The binder covers a mostly helical face of Rpo4, a subunit of DNA-directed RNA polymerase from a Candidatus Woesearchaeota archaeon. This surface includes a hydrophobic stretch from target Leu12 to Ile24, the polar Arg27, Asp28 and Asn32, and a helix bearing Arg34, Thr38 and Tyr41. The binder is a 64-residue minibinder with two helices.

Target sequence: MAGIQVIKENPLCLAEIRQKLEEIKKRDKELNFRAKKTEDYLNSVTKLKLQKAEELKKELHNLGIERLRPLLIVKLIDVLPKDMDSLRALFSNESLSLKEEDFTKILDVVKKYV

Starting binder: SPKRLKKEIKFHEPLREIFQQLDEEEEKEKSSGKRKRSALERLEEKMEDVLEEMEEDFNELKSD

Backbone model:
Amino acid sequence: MAGIQVIKENPLCLAEIRQKLEEIKKRDKELNFRAKKTEDYLNSVTKLKLQKAEELKKELHNLGIERLRPLLIVKLIDVLPKDMDSLRALFSNESLSLKEEDFTKILDVVKKYV
Amino acid sequence: SPKRLKKEIKFHEPLREIFQQLDEEEEKEKSSGKRKRSALERLEEKMEDVLEEMEEDFNELKSD
Repeated sequence: MAGIQVIKENPLCLAEIRQKLEEIKKRDKELNFRAKKTEDYLNSVTKLKLQKAEELKKELHNLGIERLRPLLIVKLIDVLPKDMDSLRALFSNESLSLKEEDFTKILDVVKKYV
Repeated sequence: SPKRLKKEIKFHEPLREIFQQLDEEEEKEKSSGKRKRSALERLEEKMEDVLEEMEEDFNELKSD
């Protein structure tokens, strides 16, 4: 019963998480140190503004690569690998099933946002 | 350097899970007056464990 709704799906990238934290802060207007530390971390590691992250997510999805699952797409957005070695390192745990052609397509798209 | 990458992204997934949980809880709670400030309190509680693990990495950013 519980959980059936949950589903899948929409893993959040860091840019989306940062936006959600900002909305929570505006709504609650309370200053606490843990929320501030979280915000500082997100500001230091989030590489793309929200709009660009959404554009990249759409482009990666539109490549039509079946093995490129949503969580991998979000990892690409958050890490933004600049070269093939970095891209392969990001996928070392699971993407041995991706072809060389797929890696090249992914890298070409990601490099537009670097 | 896979080790450096792994360290860099260590907290990405925990943060995603926390914020997904907050969204789910917020949807369940709207039945009544809506507890706006409870979202920040829940974030604080969920972040406590993650921040404890992040302490080493934070020392680089915040140490002084």

All structures and binding changes here are computed, not measured. Each candidate carries substitutions in the binder and is compared with the reference, the best design so far.

## Candidate 1: F19Y+L51I

Predicted binding after F19Y+L51I is far worse than that of the starting design. In that design, binder Phe19 sits against target Ile17, Lys20 and Leu21, and binder Leu51 against target Arg34. The variant has no reliable pose, so its contacts are unknown. A hydroxyl in a greasy site or a β-branched residue in the helix could each be costly.

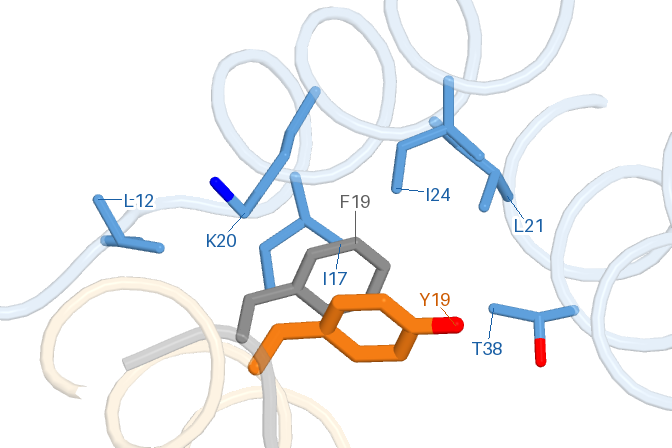
F19Y near target Ile17, Lys20 and Leu21, with the old side chain gray, the new one orange and target residues blue. Throughout, dashed lines are the polar contacts of just the one model drawn; only those that persist from model to model count as bonds in the text.

## Candidate 2: M47L+K62M

The model gives M47L+K62M improved binding, and this becomes the reference. Binder position 47 trades target Thr38 for Arg34 and Ala35. Binder Lys62 had no stable partner, whereas Met62 rests on target Asp40 and Tyr41. Binder His12 also gains a hydrogen bond to that tyrosine. Better nonpolar packing plausibly outweighs the lost salt bridge from binder Glu8 to target Lys47, though neither substitution is tested alone.

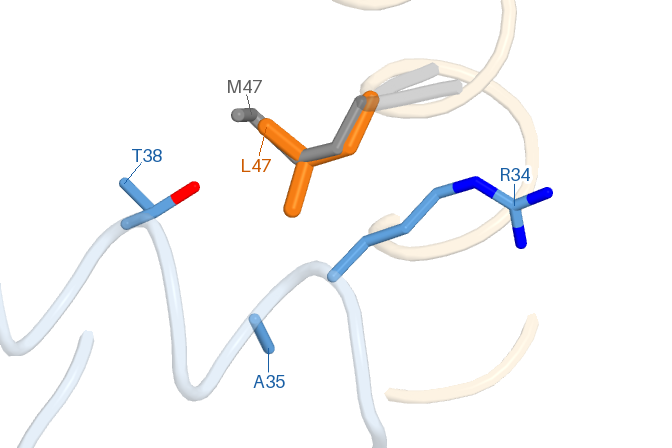
M47L beside target Arg34, Ala35 and Thr38.

## Candidate 3: L40F+F58L

Introducing L40F+F58L sharply decreases predicted affinity. Binder Phe40 keeps target Asp28 and Asn32 but loses the contacts leucine made with Ile24 and Leu31. Binder Leu58 retains target Tyr41 but no longer reaches Lys37. Binder Glu44 also loses its hydrogen bonds to the backbone of target Arg34 and Ala35, perhaps because the bulky ring at 40 crowds this corner.

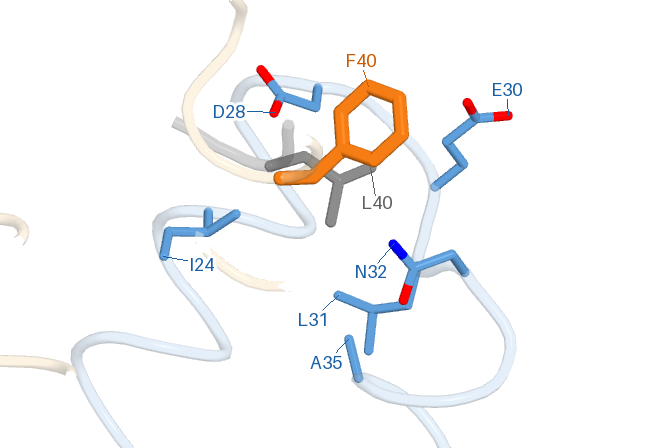
L40F near target Ile24, Asp28, Leu31 and Asn32.

## Candidate 4: L22R+E26Q

With L22R+E26Q, modelled binding appears greatly diminished. Binder Leu22 only grazed target Ile24, while binder Glu26 formed a salt bridge with target Arg27. No dependable pose emerges. Removing an acid and adding a base near that arginine is a likely electrostatic penalty.

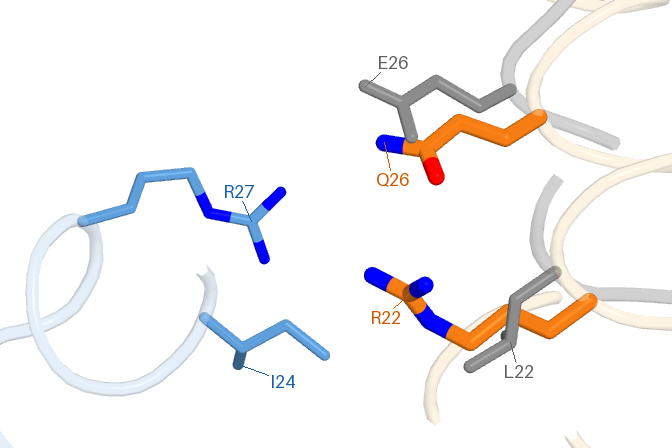
L22R+E26Q with target Ile24 and Arg27.

## Candidate 5: E8L+F19A

The E8L+F19A variant is predicted to bind much worse, and the model cannot place it with confidence. Binder Glu8 made only marginal contact with target Tyr41 and Val45. Removing the ring of binder Phe19 is the stronger suspect, since alanine cannot span target Ile17, Lys20 and Leu21.

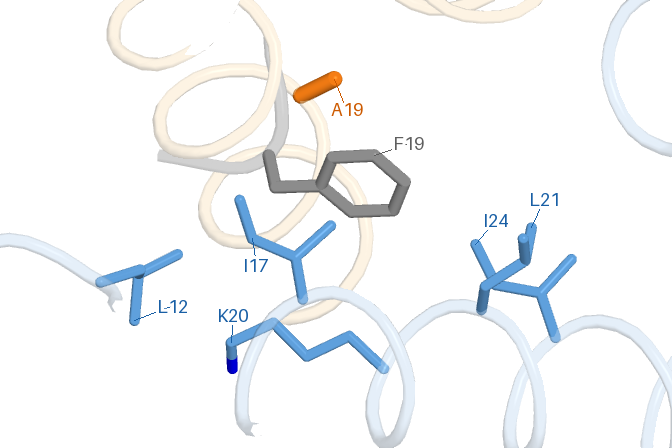
F19A, laid onto the earlier design's pose, near target Ile17, Lys20 and Leu21.

## Candidate 6: L47Q+F58E

Computed binding after L47Q+F58E falls far below that of the reference, with no trustworthy pose. Binder Leu47 lay against target Arg34 and Ala35, and binder Phe58 against target Lys37 and Tyr41. The long arms of arginine and lysine offer nonpolar surface, which polar replacements probably cover poorly.

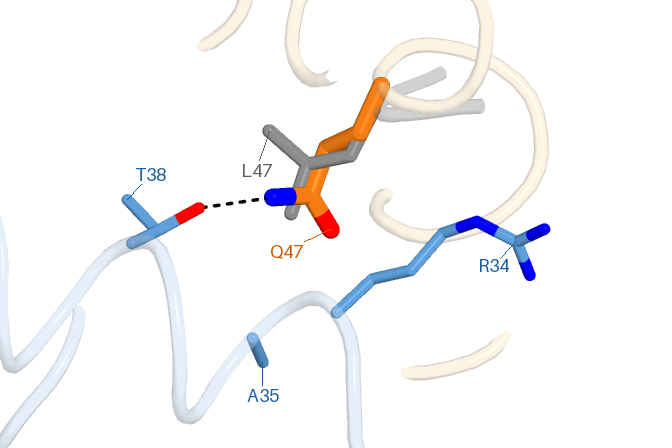
L47Q beside target Arg34, Ala35 and Thr38.

## Candidate 7: F11Y+E26R

For F11Y+E26R, the model reports severely impaired binding and no settled pose. Binder Phe11 leaned on target Tyr41, and the effect of its added hydroxyl is unknown. Reversing the charge of binder Glu26 would turn its salt bridge with target Arg27 into repulsion.

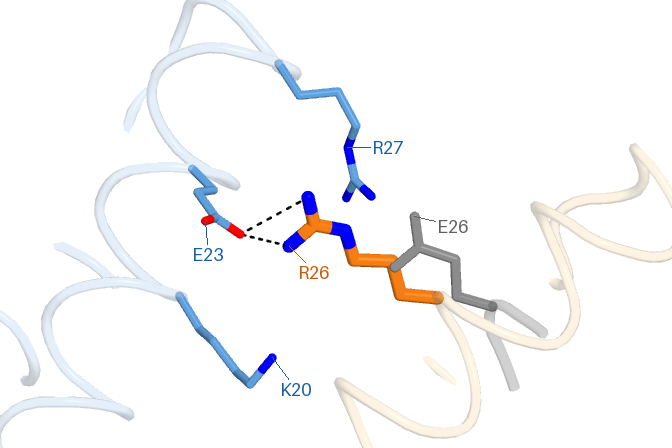
E26R near target Lys20, Glu23 and Arg27.

## Candidate 8: D23I+L40S

Introducing D23I+L40S increases predicted affinity, making this the new reference. Binder Ile23 gives up the aspartate's salt bridge to target Lys20 but packs against Lys20 and Leu12, while binder Glu26 picks up the lysine's charge. Binder Ser40 sheds leucine's packing on target Ile24 and Leu31, adding hydrogen bonds to Asp28, Asn32 and the Glu30 backbone. Both residues seem suited to their surroundings, so either may contribute.

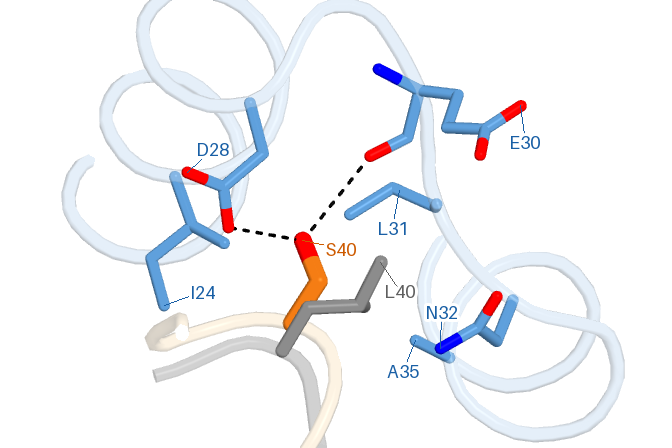
L40S near target Asp28, Glu30 and Asn32.

## Candidate 9: K36D+F58Y

With K36D+F58Y, modelled binding appears unaffected, so the reference stays. Binder position 36, in the loop, has no lasting target contact as either residue. Binder Tyr58 keeps phenylalanine's packing on target Lys37, adds a hydrogen bond to its backbone and touches Tyr41. A new hydrogen bond may merely repay the cost of displacing water.

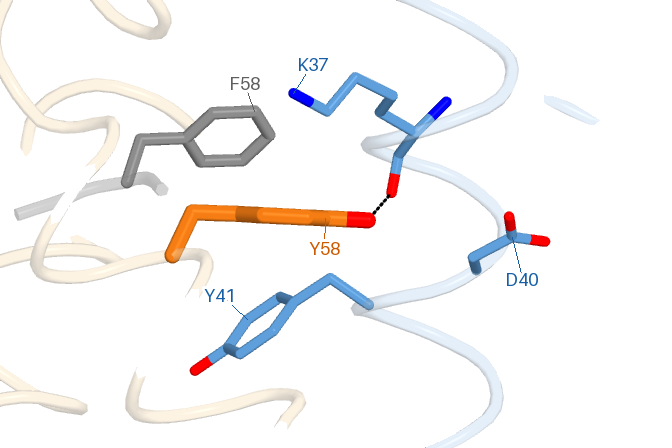
F58Y beside target Lys37, Asp40 and Tyr41.

## Candidate 10: A39I+F58Y

The A39I+F58Y variant is expected to bind no differently and is not kept. Binder Ile39 touches target Ile24 just as alanine did, finding no new partner. Binder Tyr58 again bonds to the backbone of target Lys37, while binder Ser40 loses its bond to target Glu30.

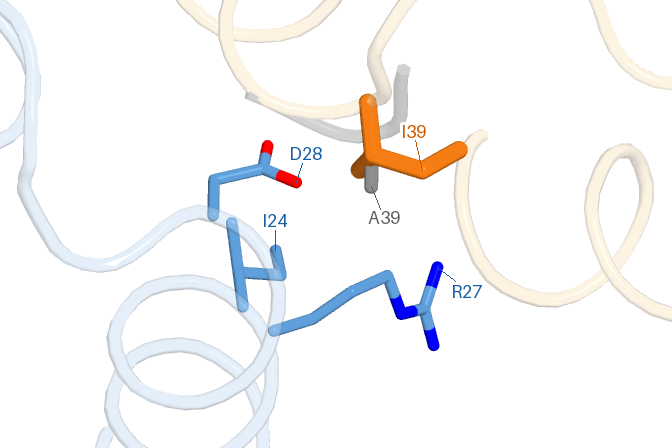
A39I near target Ile24, Arg27 and Asp28.

## Candidate 11: L15R+L47F

Predicted binding after L15R+L47F is far weaker than that of the reference. Binder Arg15 keeps target Tyr41 but loses Thr38, and binder Phe47 holds none of leucine's contacts with target Arg34 and Ala35. The binder shifts, breaking the salt bridge from its Arg16 to target Asp78. Both sites probably prefer a medium-sized nonpolar residue.

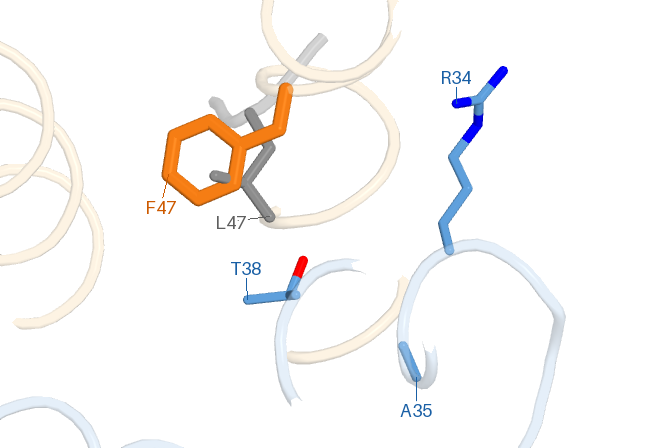
L47F near target Arg34, Ala35 and Thr38.

## Candidate 12: P2R+E52D

The model returns essentially unaltered binding for P2R+E52D, and the reference stands. Neither original residue held a steady contact. Binder Arg2 brushes target Ala89, and binder Asp52 forms a salt bridge with target Arg34. That bridge may be worth little because binder Glu44 already pairs with this arginine.

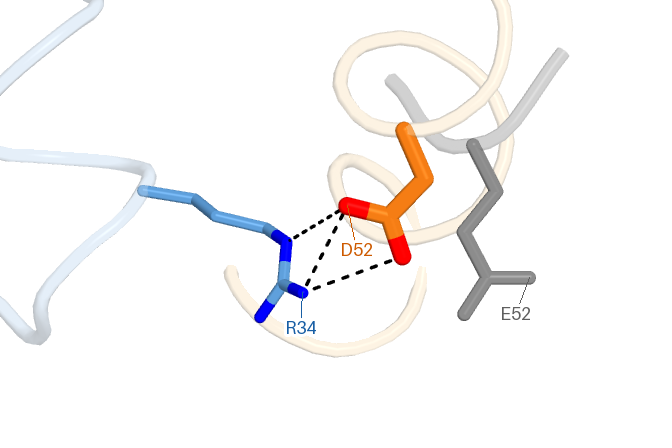
E52D beside target Arg34.

## Candidate 13: S40D+L51N

Introducing S40D+L51N decreases predicted affinity. Binder Asp40 keeps target Asn32 but loses serine's bonds to Asp28 and Glu30, plausibly through repulsion between acids. Binder Asn51 touches target Lys37 as well as Arg34, but offers less nonpolar surface than leucine. Binder His12 also lets go of target Tyr41.

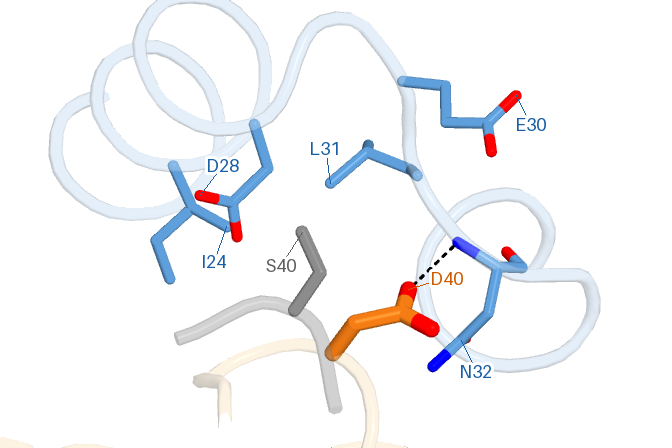
S40D near target Asp28, Glu30 and Asn32.

## Candidate 14: H12N+K36D

With H12N+K36D, computed binding appears enhanced, and this takes over as the reference. Binder Asn12 keeps histidine's contact with target Leu14 and its hydrogen bond to Tyr41, without packing on that ring. Binder Arg16 gains target Ile17 and Leu71, and binder Gln20 bonds to the backbone of target Leu12. Binder Asp36 still has no partner, so the likelier explanation is that the smaller asparagine lets the first helix settle in.

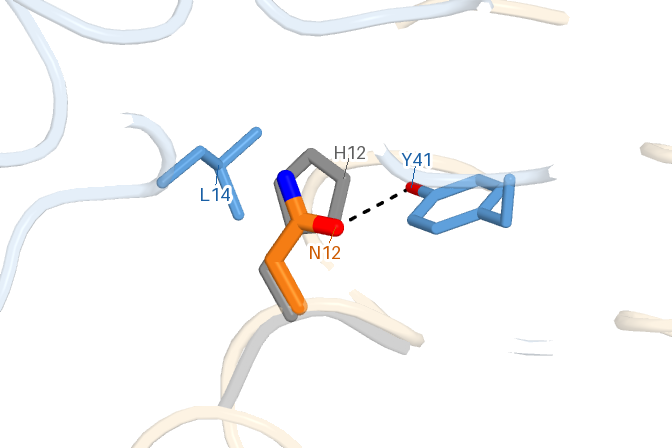
H12N with target Leu14 and Tyr41.

## Candidate 15: P2R+E52D

On the updated reference, the P2R+E52D variant is again predicted to bind about the same and is set aside. Two binder positions without steady partners gain contacts: Arg2 skims target Asp85 and Ala89, and Asp52 pairs with target Arg34. Such peripheral contacts seem to add little.

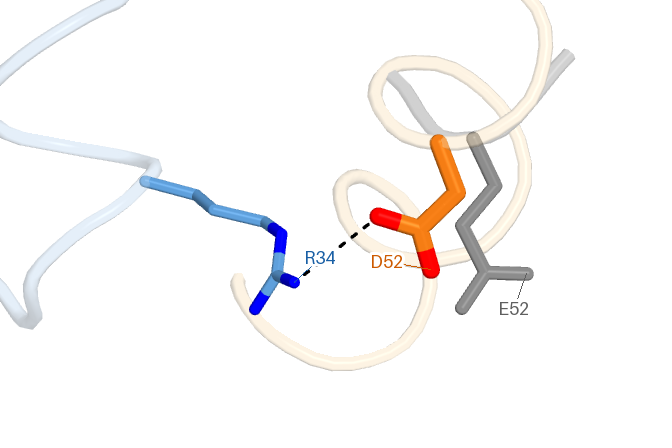
E52D next to target Arg34.

## Candidate 16: I23V+E41Q

Modelled binding after I23V+E41Q is on par with that of the reference, which is retained. Binder Val23 keeps target Lys20 but loses Leu12, so a shorter branched residue seems tolerated. Binder position 41 scarcely reaches target Asn32 as either glutamate or glutamine.

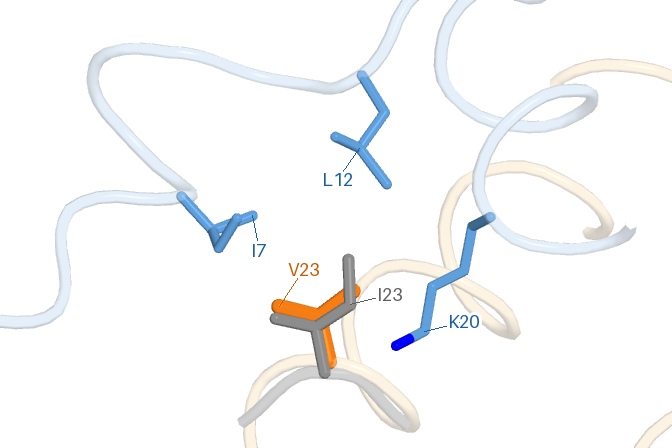
I23V near target Ile7, Leu12 and Lys20.

## Candidate 17: I23L+E26L

The prediction for I23L+E26L is heavily impaired binding. Binder position 23 moves from target Leu12 and Lys20 to Ile17, Lys20 and Leu21. Binder Leu26 swaps glutamate's salt bridges with target Lys20 and Arg27 for packing on Ile24 and Leu31. The pose slides, pulling binder Phe11 off target Tyr41 and binder Leu15 off target Thr38. Glu26 may help hold the helix in register.

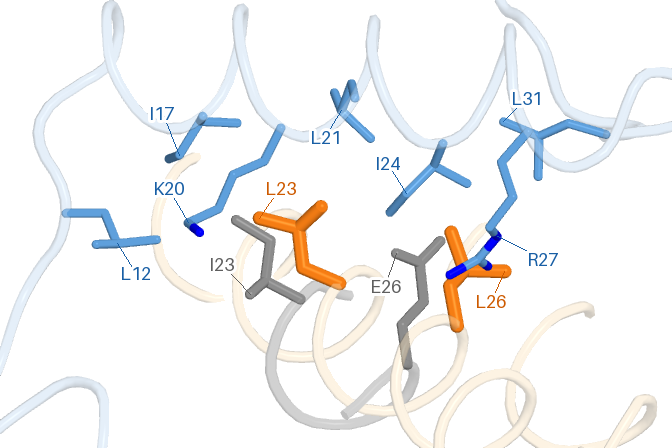
I23L+E26L, with the old binder laid onto the new pose, near target Leu12, Lys20, Ile24 and Arg27.

## Candidate 18: L51M+F58Y

Introducing L51M+F58Y raises predicted affinity, and both substitutions are carried forward. Binder Met51 reaches target Lys37 in addition to leucine's partner Arg34. Binder Tyr58 keeps its packing on target Lys37 and Tyr41 and adds the bond to the Lys37 backbone. Since F58Y brought no gain in earlier pairings, the long, flexible methionine may matter more, alone or together with it.

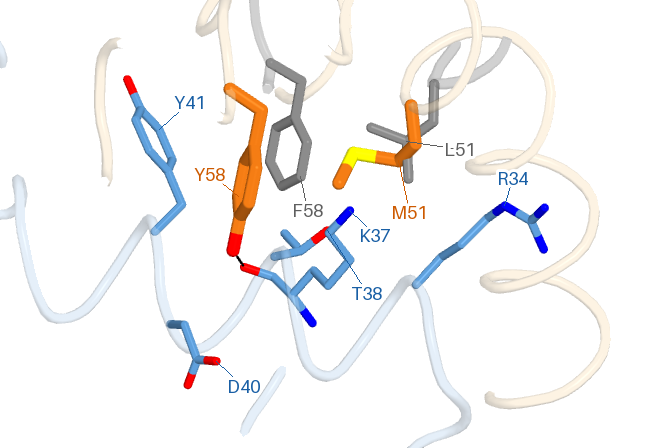
L51M+F58Y beside target Arg34, Lys37 and Tyr41.

## The final design

Candidate 18 is the best overall, predicted to bind far better than the starting design and with a confidently modelled interface. It carries H12N+D23I+K36D+L40S+M47L+L51M+F58Y+K62M.

Final binder: SPKRLKKEIKFNEPLREIFQQLIEEEEKEKSSGKRDRSASERLEEKLEDVMEEMEEDYNELMSD

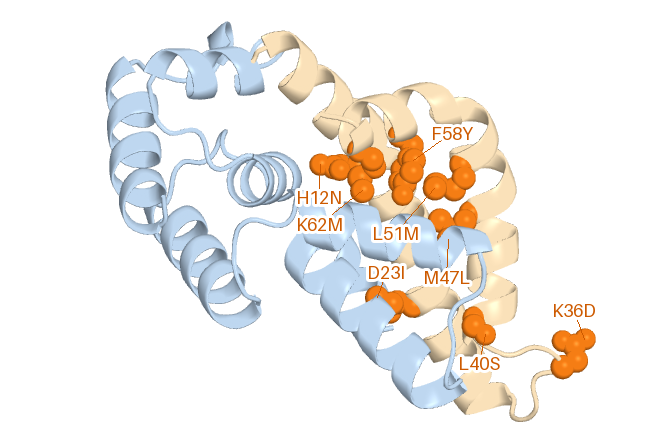
The final complex, with the target pale blue, the binder pale orange and side chains that differ from the start as orange spheres.

## What this target wants

Because substitutions came in pairs, these preferences are inferences. On the binder's first helix, the predictions favor Phe19 against target Ile17, Lys20 and Leu21, Leu15 against target Thr38 and Tyr41, and isoleucine or valine at 23. They also favor a compact hydrogen-bonding residue at 12 and an acid at 26 facing target Lys20 and Arg27. Binder Arg16 and Glu44 were never varied, but form salt bridges with target Asp78 and Arg34, respectively.

On the second helix, the predictions favor a small, neutral serine at 40 beside target Asp28. Nonpolar cover along target Arg34 to Tyr41 comes from binder Leu47, Met51, an aromatic ring at 58 and Met62.

The predictions argue against altering binder Phe19, removing the acid at 26, or putting arginine at 15, phenylalanine or aspartate at 40, phenylalanine or glutamine at 47, or a non-aromatic residue at 58. Extra charged contacts at the rim bring no predicted gain.